Fitting an antibody to an arginine-rich helical surface

Some protein surfaces ask two things of a binder at once. The site considered here is mostly helical and studded with arginines, whose positive charges call for acidic or hydrogen-bonding partners. Between them lies a greasy patch of leucine, phenylalanine, proline and alanine, which calls for nonpolar side chains of the right size. A short loop beside the helices also exposes backbone that a polar side chain can reach. An antibody must satisfy all of this with loops that have limited room.

The target is a DUF2383 domain-containing protein from Eubacteriales, and the binder is an antibody Fv with a heavy and a light chain. Every structure and every effect on binding described here was computed, not measured, so whether any of these designs really binds is unknown. Numbering runs sequentially along each chain as shown.

Target sequence: MKDNKTDSIRLLRETNAGIQMGVSSLEDIIGSIQNQELRDLMSRAKTEHEKLGNEAHRLLHFYGSDTKEPHPVAKVMSSVKTNVMLAADPNDSTAAGLITDGCNMGIKNLNKYLNEYGNASPLVSALTRRVIRSEEKLCEDVRAYL

Starting antibody: VH: DVQLQESGPSLVKPSQTLSLTCSVTGDSSLVDLLSWIRKFPGNRLEYMGYVDSSGRKYYNPSLKSRISITRDTSKNQYYLDLNSVTTEDTATYYCANDDYDYWGQGTLVTVSA VL: DIVLTQSPATLSVTPGNSVSLSCRASQSISFLLHWYQQKSHESPRLLIKFADDLESGIPSRFSGSGSGTDFTLSINSVETEDFGMYFCQQLADLPYTFGGGTKLEIK

Structure prediction before any mutation:
Amino acid sequence: MKDNKTDSIRLLRETNAGIQMGVSSLEDIIGSIQNQELRDLMSRAKTEHEKLGNEAHRLLHFYGSDTKEPHPVAKVMSSVKTNVMLAADPNDSTAAGLITDGCNMGIKNLNKYLNEYGNASPLVSALTRRVIRSEEKLCEDVRAYL
Amino acid sequence: DVQLQESGPSLVKPSQTLSLTCSVTGDSSLVDLLSWIRKFPGNRLEYMGYVDSSGRKYYNPSLKSRISITRDTSKNQYYLDLNSVTTEDTATYYCANDDYDYWGQGTLVTVSA
Amino acid sequence: DIVLTQSPATLSVTPGNSVSLSCRASQSISFLLHWYQQKSHESPRLLIKFADDLESGIPSRFSGSGSGTDFTLSINSVETEDFGMYFCQQLADLPYTFGGGTKLEIK
């Protein structure tokens, strides 16, 4: 049985949107971090998310040339940005809390999409699971700073 | 970290069914899709098929209806059945995970009269 | 099925020198190609994901390049542990076929 291109594209769009929100959140928070070890950890996480985002973009382009579907424009749900901006004086504990909340929401949503788009190609579902594992590790790594 | 290990008979007679097991130990969350790949004498690799966590399956058309790939989630085991074997099915059989970053050690199966 | 043609079939090299291994696809596979090393009596070891993405734990002397139909695995300053077989695999369309391999051996 061949994979379903529609499920693959839909899963990939949601995965890319999640990655982009993660990158944006890390960008907004990193500048407020005082502890160097935490700043380095968040910078490495941002670099990892950027690499996963590049892979997602390349796959979308690959599927787009076959189906002519546009590159997904992430609809700006400003909830993550709003939480970062509303933390008017973020400290390292507040930053860790915001990252933890974002990671847990990302893990929940991506698992939901894996179930919903269960006919996606193995390549796309594997990318989504790598993003989930990256979010799980980040959530674990920032726990000491809560 | 996860470990994959193939097991089964090393010798099968022509026309019989070749049956192999891939056992998953360690972090089984790293295996949501399990592929079977075989290596023939002469270093030719063939992708045989997969089964995933939802029970979705793919079989290489070159194997037609001879192949069956199944799983037992309670045992973290995956199974390959290849029926009506010939000497041309002599190969080393591997299982590999979704991302192909974890492979079993491989098991040599010889089909001989 | 997508056919991957690897060349050369055998490549002899003196340790310390650099080499390039070729994988050519029968149709465009974009960037969807993995590279593996396999030594005698071992399972394949993933080296490069998606044409150019170095797998974690693989020495930086390994690199990949190419897209579309022409792909290259490069090894800078070959070490004695690098001798063995090298395979490419495409992931653009099922079945996810493999190349015929290049044997890297000591000169």

In the starting model, the heavy chain faced the target's arginines. Its Asp99 formed salt bridges with Arg130 and Arg133, Leu30 and Asp32 lay against Arg133 and Arg129, and Leu33 and Tyr50 covered Pro122. Heavy Arg56 hydrogen-bonded to the loop backbone at Asn119 and Ala120. On the light chain, Leu32 sat between the target's Phe62 and Leu123, Leu91 also met Leu123, and Asp52 paired with Arg58. This design was the first incumbent.

The first variant carried heavy Tyr50Gln, in the second heavy-chain loop (CDR-H2). It ranked worse than the incumbent, which stayed in place. Tyr50 had rested on the target's Pro122, whereas Gln50 only grazed it, and heavy Arg56 lost its hydrogen bond to the backbone of Ala120. Glutamine's polar, non-aromatic side chain is probably a poorer partner for proline.

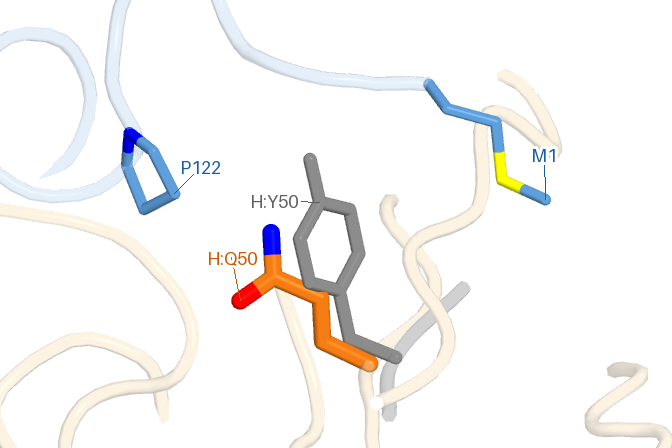
Heavy Tyr50Gln beside the target's Met1 and Pro122, with the old side chain in gray, the new one in orange and the target's residues in blue. Each close-up shows one of several predicted models, with close polar atoms joined by dashes; some don't hold up in repeat predictions, and the text doesn't count them.

Next came heavy Leu30Ser, in the first heavy-chain loop (CDR-H1). Predicted affinity fell, and the incumbent was kept. Leu30 had lain along the target's Arg133, and Ser30 still touched that residue. The likely cost is size, since serine has much less surface to offer the long arginine side chain.

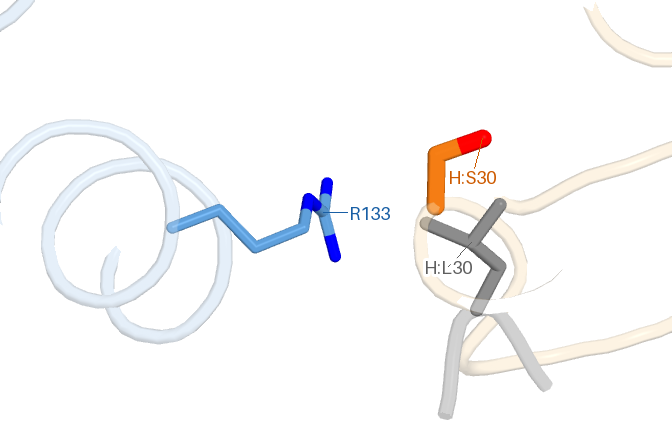
Heavy Leu30Ser beside the target's Arg133.

Heavy Asp32Asn, also in CDR-H1, exchanged a negative charge for a neutral amide. It was predicted to be tolerated, with no real change in rank, and was not carried forward. Both Asp32 and Asn32 sat against the target's Arg129, and that shared contact may be why the lost charge mattered little. Nearby, heavy Arg56 shifted from Asn119 towards Gly118 and gave up its hydrogen bond to the backbone of Ala120.

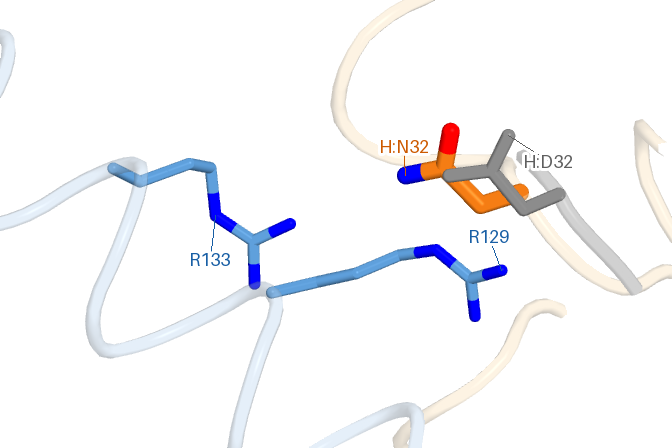
Heavy Asp32Asn beside the target's Arg129 and Arg133.

On the light chain, Leu32Tyr altered the first loop (CDR-L1). This mutation was predicted to be severely damaging, so the incumbent stood. Leu32 had filled a place between the target's Phe62 and Leu123, but with Tyr32 the model could no longer settle on how the antibody sits. A plausible reason is that the pocket has no room for a bulky ring carrying a polar hydroxyl.

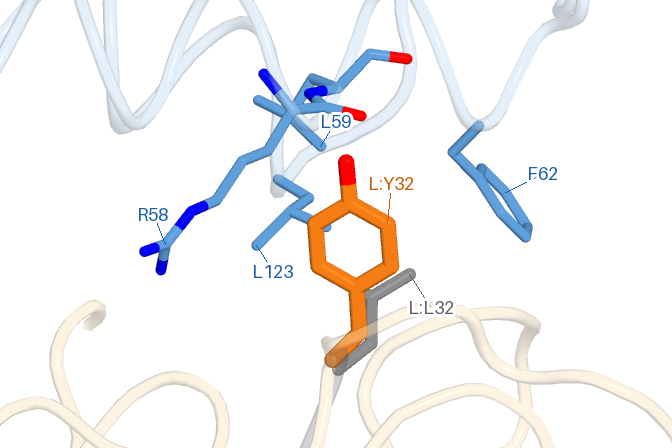
Light Leu32Tyr beside the target's Arg58, Leu59, Phe62 and Leu123.

Heavy Asp98Glu, in the third heavy-chain loop (CDR-H3), kept the negative charge and lengthened the side chain. It was predicted to improve binding and became the new incumbent. Asp98 had made only passing contact with the target's Ala126 and Arg129. Glu98 lay firmly against Ala126 and formed a salt bridge with Arg133, probably because the longer acid reaches further.

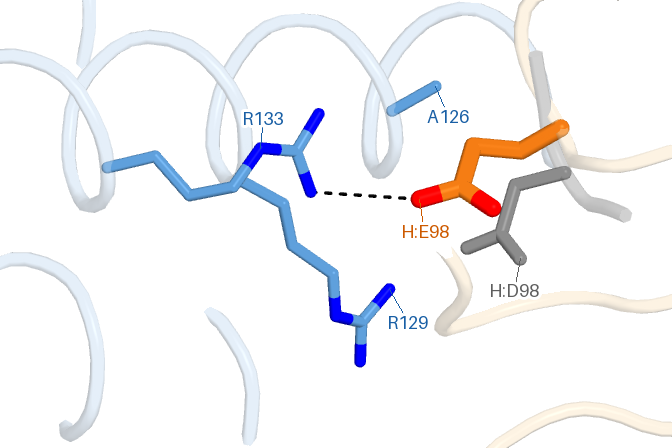
Heavy Asp98Glu beside the target's Ala126, Arg129 and Arg133.

Light Leu91Phe, in the third light-chain loop (CDR-L3), was tested on the Glu98 design. It brought a large predicted loss and was dropped. Leu91 had nestled against the target's Leu123; with Phe91 the predicted placement of the antibody became unreliable. Both side chains are nonpolar, so the ring's bulk is the likelier problem.

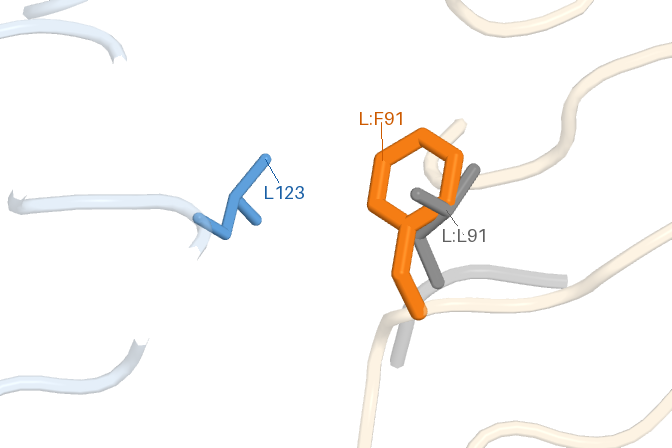
Light Leu91Phe beside the target's Leu123.

Two mutations arrived together in the next variant: heavy Tyr50Glu in CDR-H2 and light Leu32Val in CDR-L1. The pair ranked far worse, and neither was kept. Tyr50 had covered the target's Pro122, and Leu32 had touched Phe62 and Leu123, but the variant gave no dependable arrangement from which to read new contacts. This result alone cannot say which mutation did the harm.

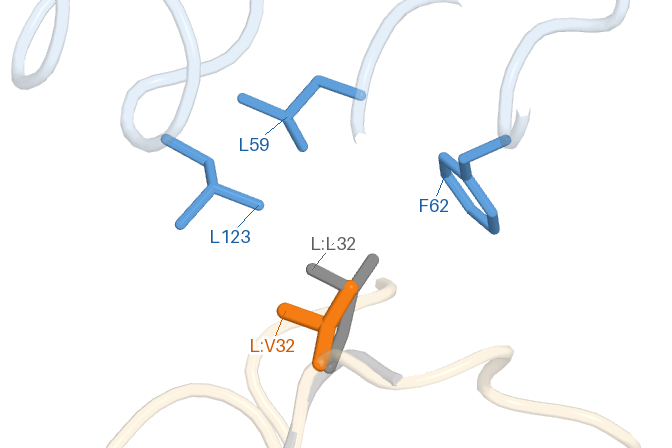
Light Leu32Val, laid onto the earlier design's pose, beside the target's Leu59, Phe62 and Leu123.

Heavy Tyr50Thr returned to the same CDR-H2 position with a small side chain. Predicted affinity was essentially unchanged, and the incumbent kept its tyrosine. Thr50 still touched the target's Pro122, as Tyr50 had. Around it, heavy Tyr58 picked up contact with Pro122 and a hydrogen bond to the backbone of Ala120, while heavy Asp32 moved its salt bridge from Arg129 to Arg133. These neighbouring gains may have offset the smaller side chain.

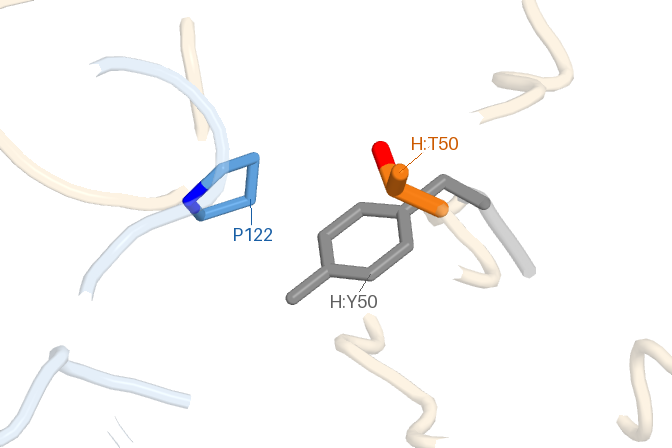
Heavy Tyr50Thr beside the target's Pro122.

Heavy Val31Ala trimmed a side chain in CDR-H1. It was predicted to be advantageous, and the incumbent now carried Ala31 as well as Glu98. Yet neither Val31 nor Ala31 had a steady contact with the target, so the contacts do not explain the gain.

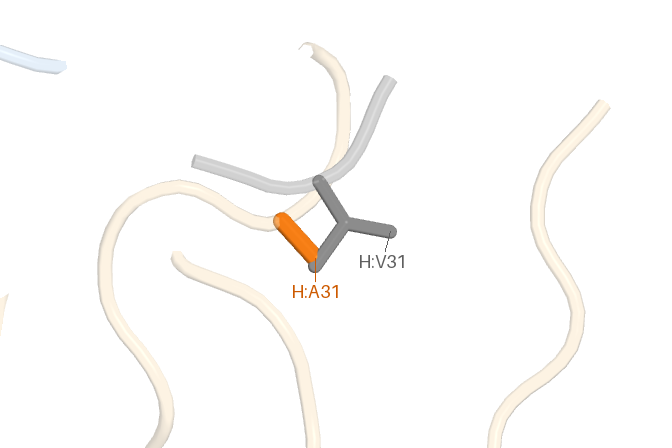
Heavy Val31Ala, where no target residue is close enough to be drawn.

Light Leu32Val was then tried by itself. It ranked about level with the incumbent, and Leu32 was retained. Val32 still met the target's Phe62 but no longer Leu123, while light Phe50 gained a hydrogen bond from its backbone to Arg58. Valine is smaller but still nonpolar, which probably suits the pocket well enough. Since valine alone was tolerated, Glu50 becomes the likelier source of the earlier pair's large loss, although an effect of the combination remains possible.

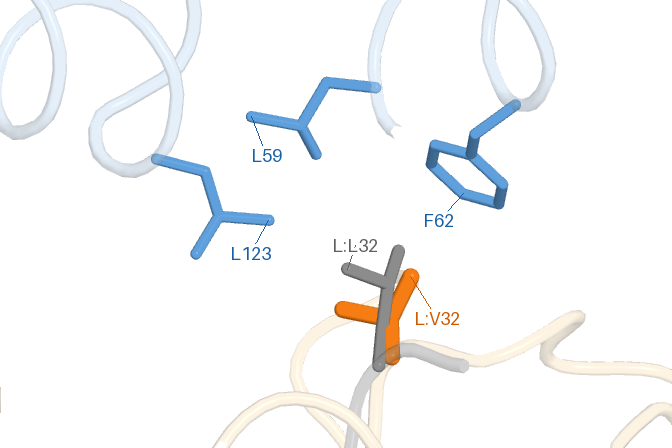
Light Leu32Val beside the target's Leu59, Phe62 and Leu123.

Heavy Leu33Tyr placed an aromatic ring in CDR-H1. It was predicted to impair binding badly, and the incumbent held. Tyr33 touched the target's Pro122 just as Leu33 had, but heavy Asp99 lost its close contact with Arg130. The larger ring may have disturbed its surroundings.

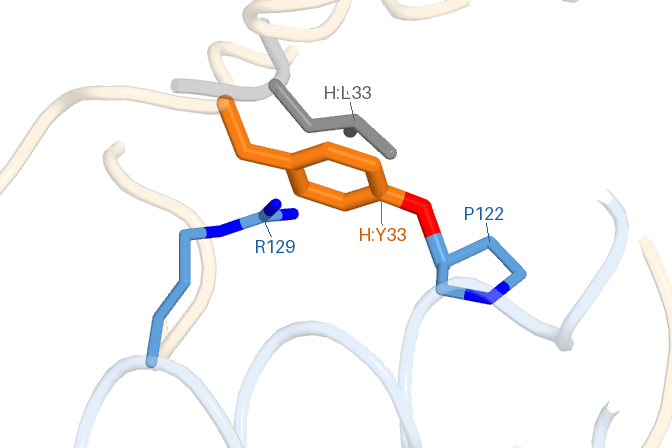
Heavy Leu33Tyr beside the target's Pro122 and Arg129.

Another paired variant combined heavy Leu30Tyr and Asp32Asn, both in CDR-H1. It showed a predicted gain, and both mutations joined the incumbent. Tyr30 kept Leu30's place against the target's Arg133. Asp32 had formed a salt bridge with Arg129, and Asn32 replaced it with a hydrogen bond to the same residue. Asp32Asn had been neutral alone, but in an earlier background, so the credit cannot be divided with certainty.

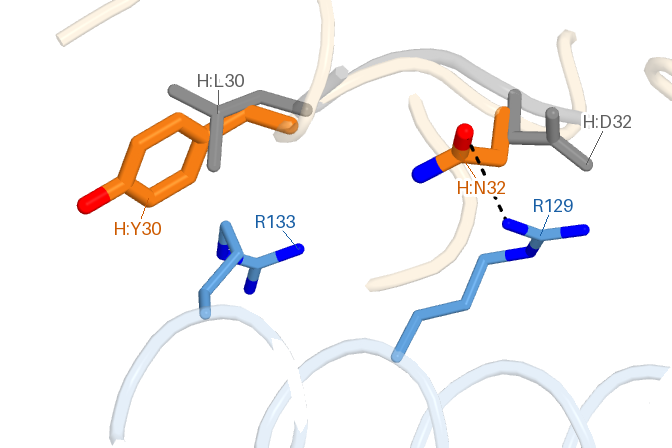
Heavy Leu30Tyr and Asp32Asn beside the target's Arg129 and Arg133.

Heavy Tyr30Arg then put a positive charge at that CDR-H1 position. The predicted effect was neutral, and Tyr30 stayed. Arg30 still lay along the target's Arg133 despite the like charges; its length may have compensated for the repulsion. Heavy Arg56 also gained a hydrogen bond to the backbone of Gly118, while light Ala92 lost its contact with Phe62.

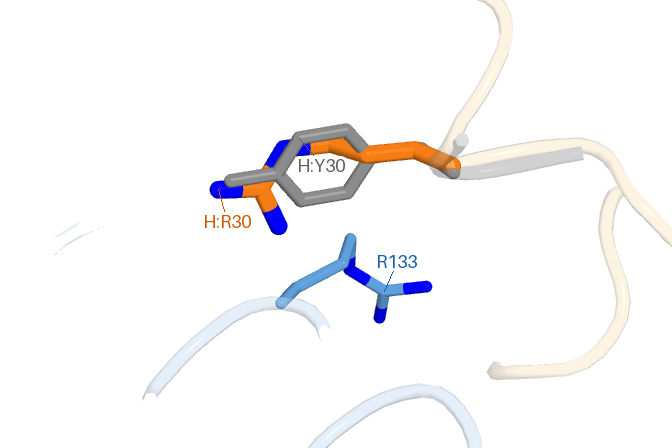
Heavy Tyr30Arg beside the target's Arg133.

Light Leu91Tyr revisited CDR-L3 with a ring bearing a hydroxyl. It ranked worse, leaving the incumbent as it was. Leu91 had sat snugly on the target's Leu123, and Tyr91 hardly met it; heavy Arg56 also lost contact with Asn119. As with phenylalanine, the ring is probably too large here.

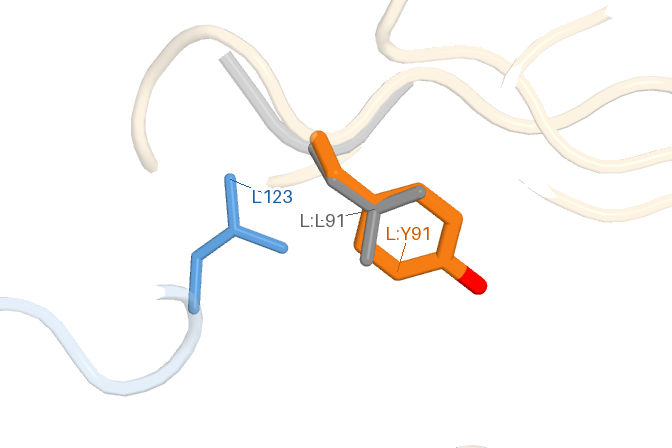
Light Leu91Tyr beside the target's Leu123.

The overall best design therefore carries four heavy-chain mutations, Leu30Tyr, Val31Ala, Asp32Asn and Asp98Glu, and is predicted to bind far better than the starting antibody.

Final antibody: VH: DVQLQESGPSLVKPSQTLSLTCSVTGDSSYANLLSWIRKFPGNRLEYMGYVDSSGRKYYNPSLKSRISITRDTSKNQYYLDLNSVTTEDTATYYCANEDYDYWGQGTLVTVSA VL: DIVLTQSPATLSVTPGNSVSLSCRASQSISFLLHWYQQKSHESPRLLIKFADDLESGIPSRFSGSGSGTDFTLSINSVETEDFGMYFCQQLADLPYTFGGGTKLEIK

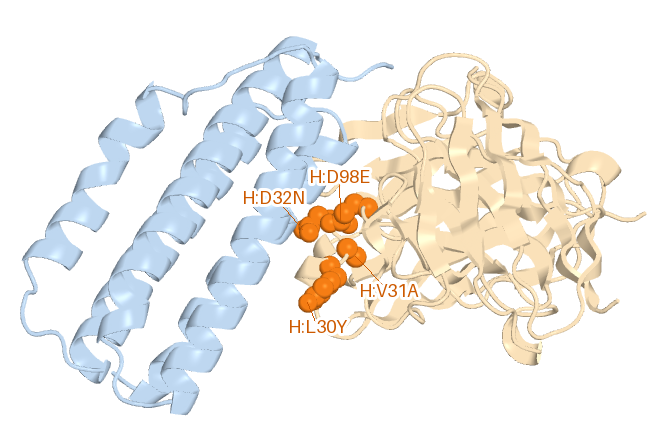
The whole final complex, with the target in pale blue, the antibody in pale orange and the side chains that differ from the start as orange spheres.

What does this target want from a binder? Against its arginines, the predictions favor acids and hydrogen-bonding groups with enough reach. At heavy 98, glutamate is preferred to aspartate. Heavy Asp99, which bridges Arg130 and Arg133, looks equally central, as does light Asp52 opposite Arg58, though neither was mutated. At heavy 32, asparagine serves at least as well as aspartate. Heavy 30 needs a side chain large enough to cover Arg133: serine is disfavored, and tyrosine and arginine rank alike, though tyrosine's gain over leucine came alongside Asp32Asn.

Against the greasy patch, the predictions favor compact nonpolar side chains. Leucine is the safest choice at light 32, where valine is tolerated and tyrosine is not, and at light 91, where both aromatic rings tested were harmful. Heavy 33 should also stay leucine rather than tyrosine. Heavy 50 needs contact with Pro122, which tyrosine and threonine keep; glutamine is disfavored, and glutamate is suspect. Alanine is favored at heavy 31, for reasons the contacts do not show. Heavy Arg56 should probably be left free to reach the loop backbone. Above all, avoid forcing rings into the leucine positions at heavy 33, light 32 and light 91.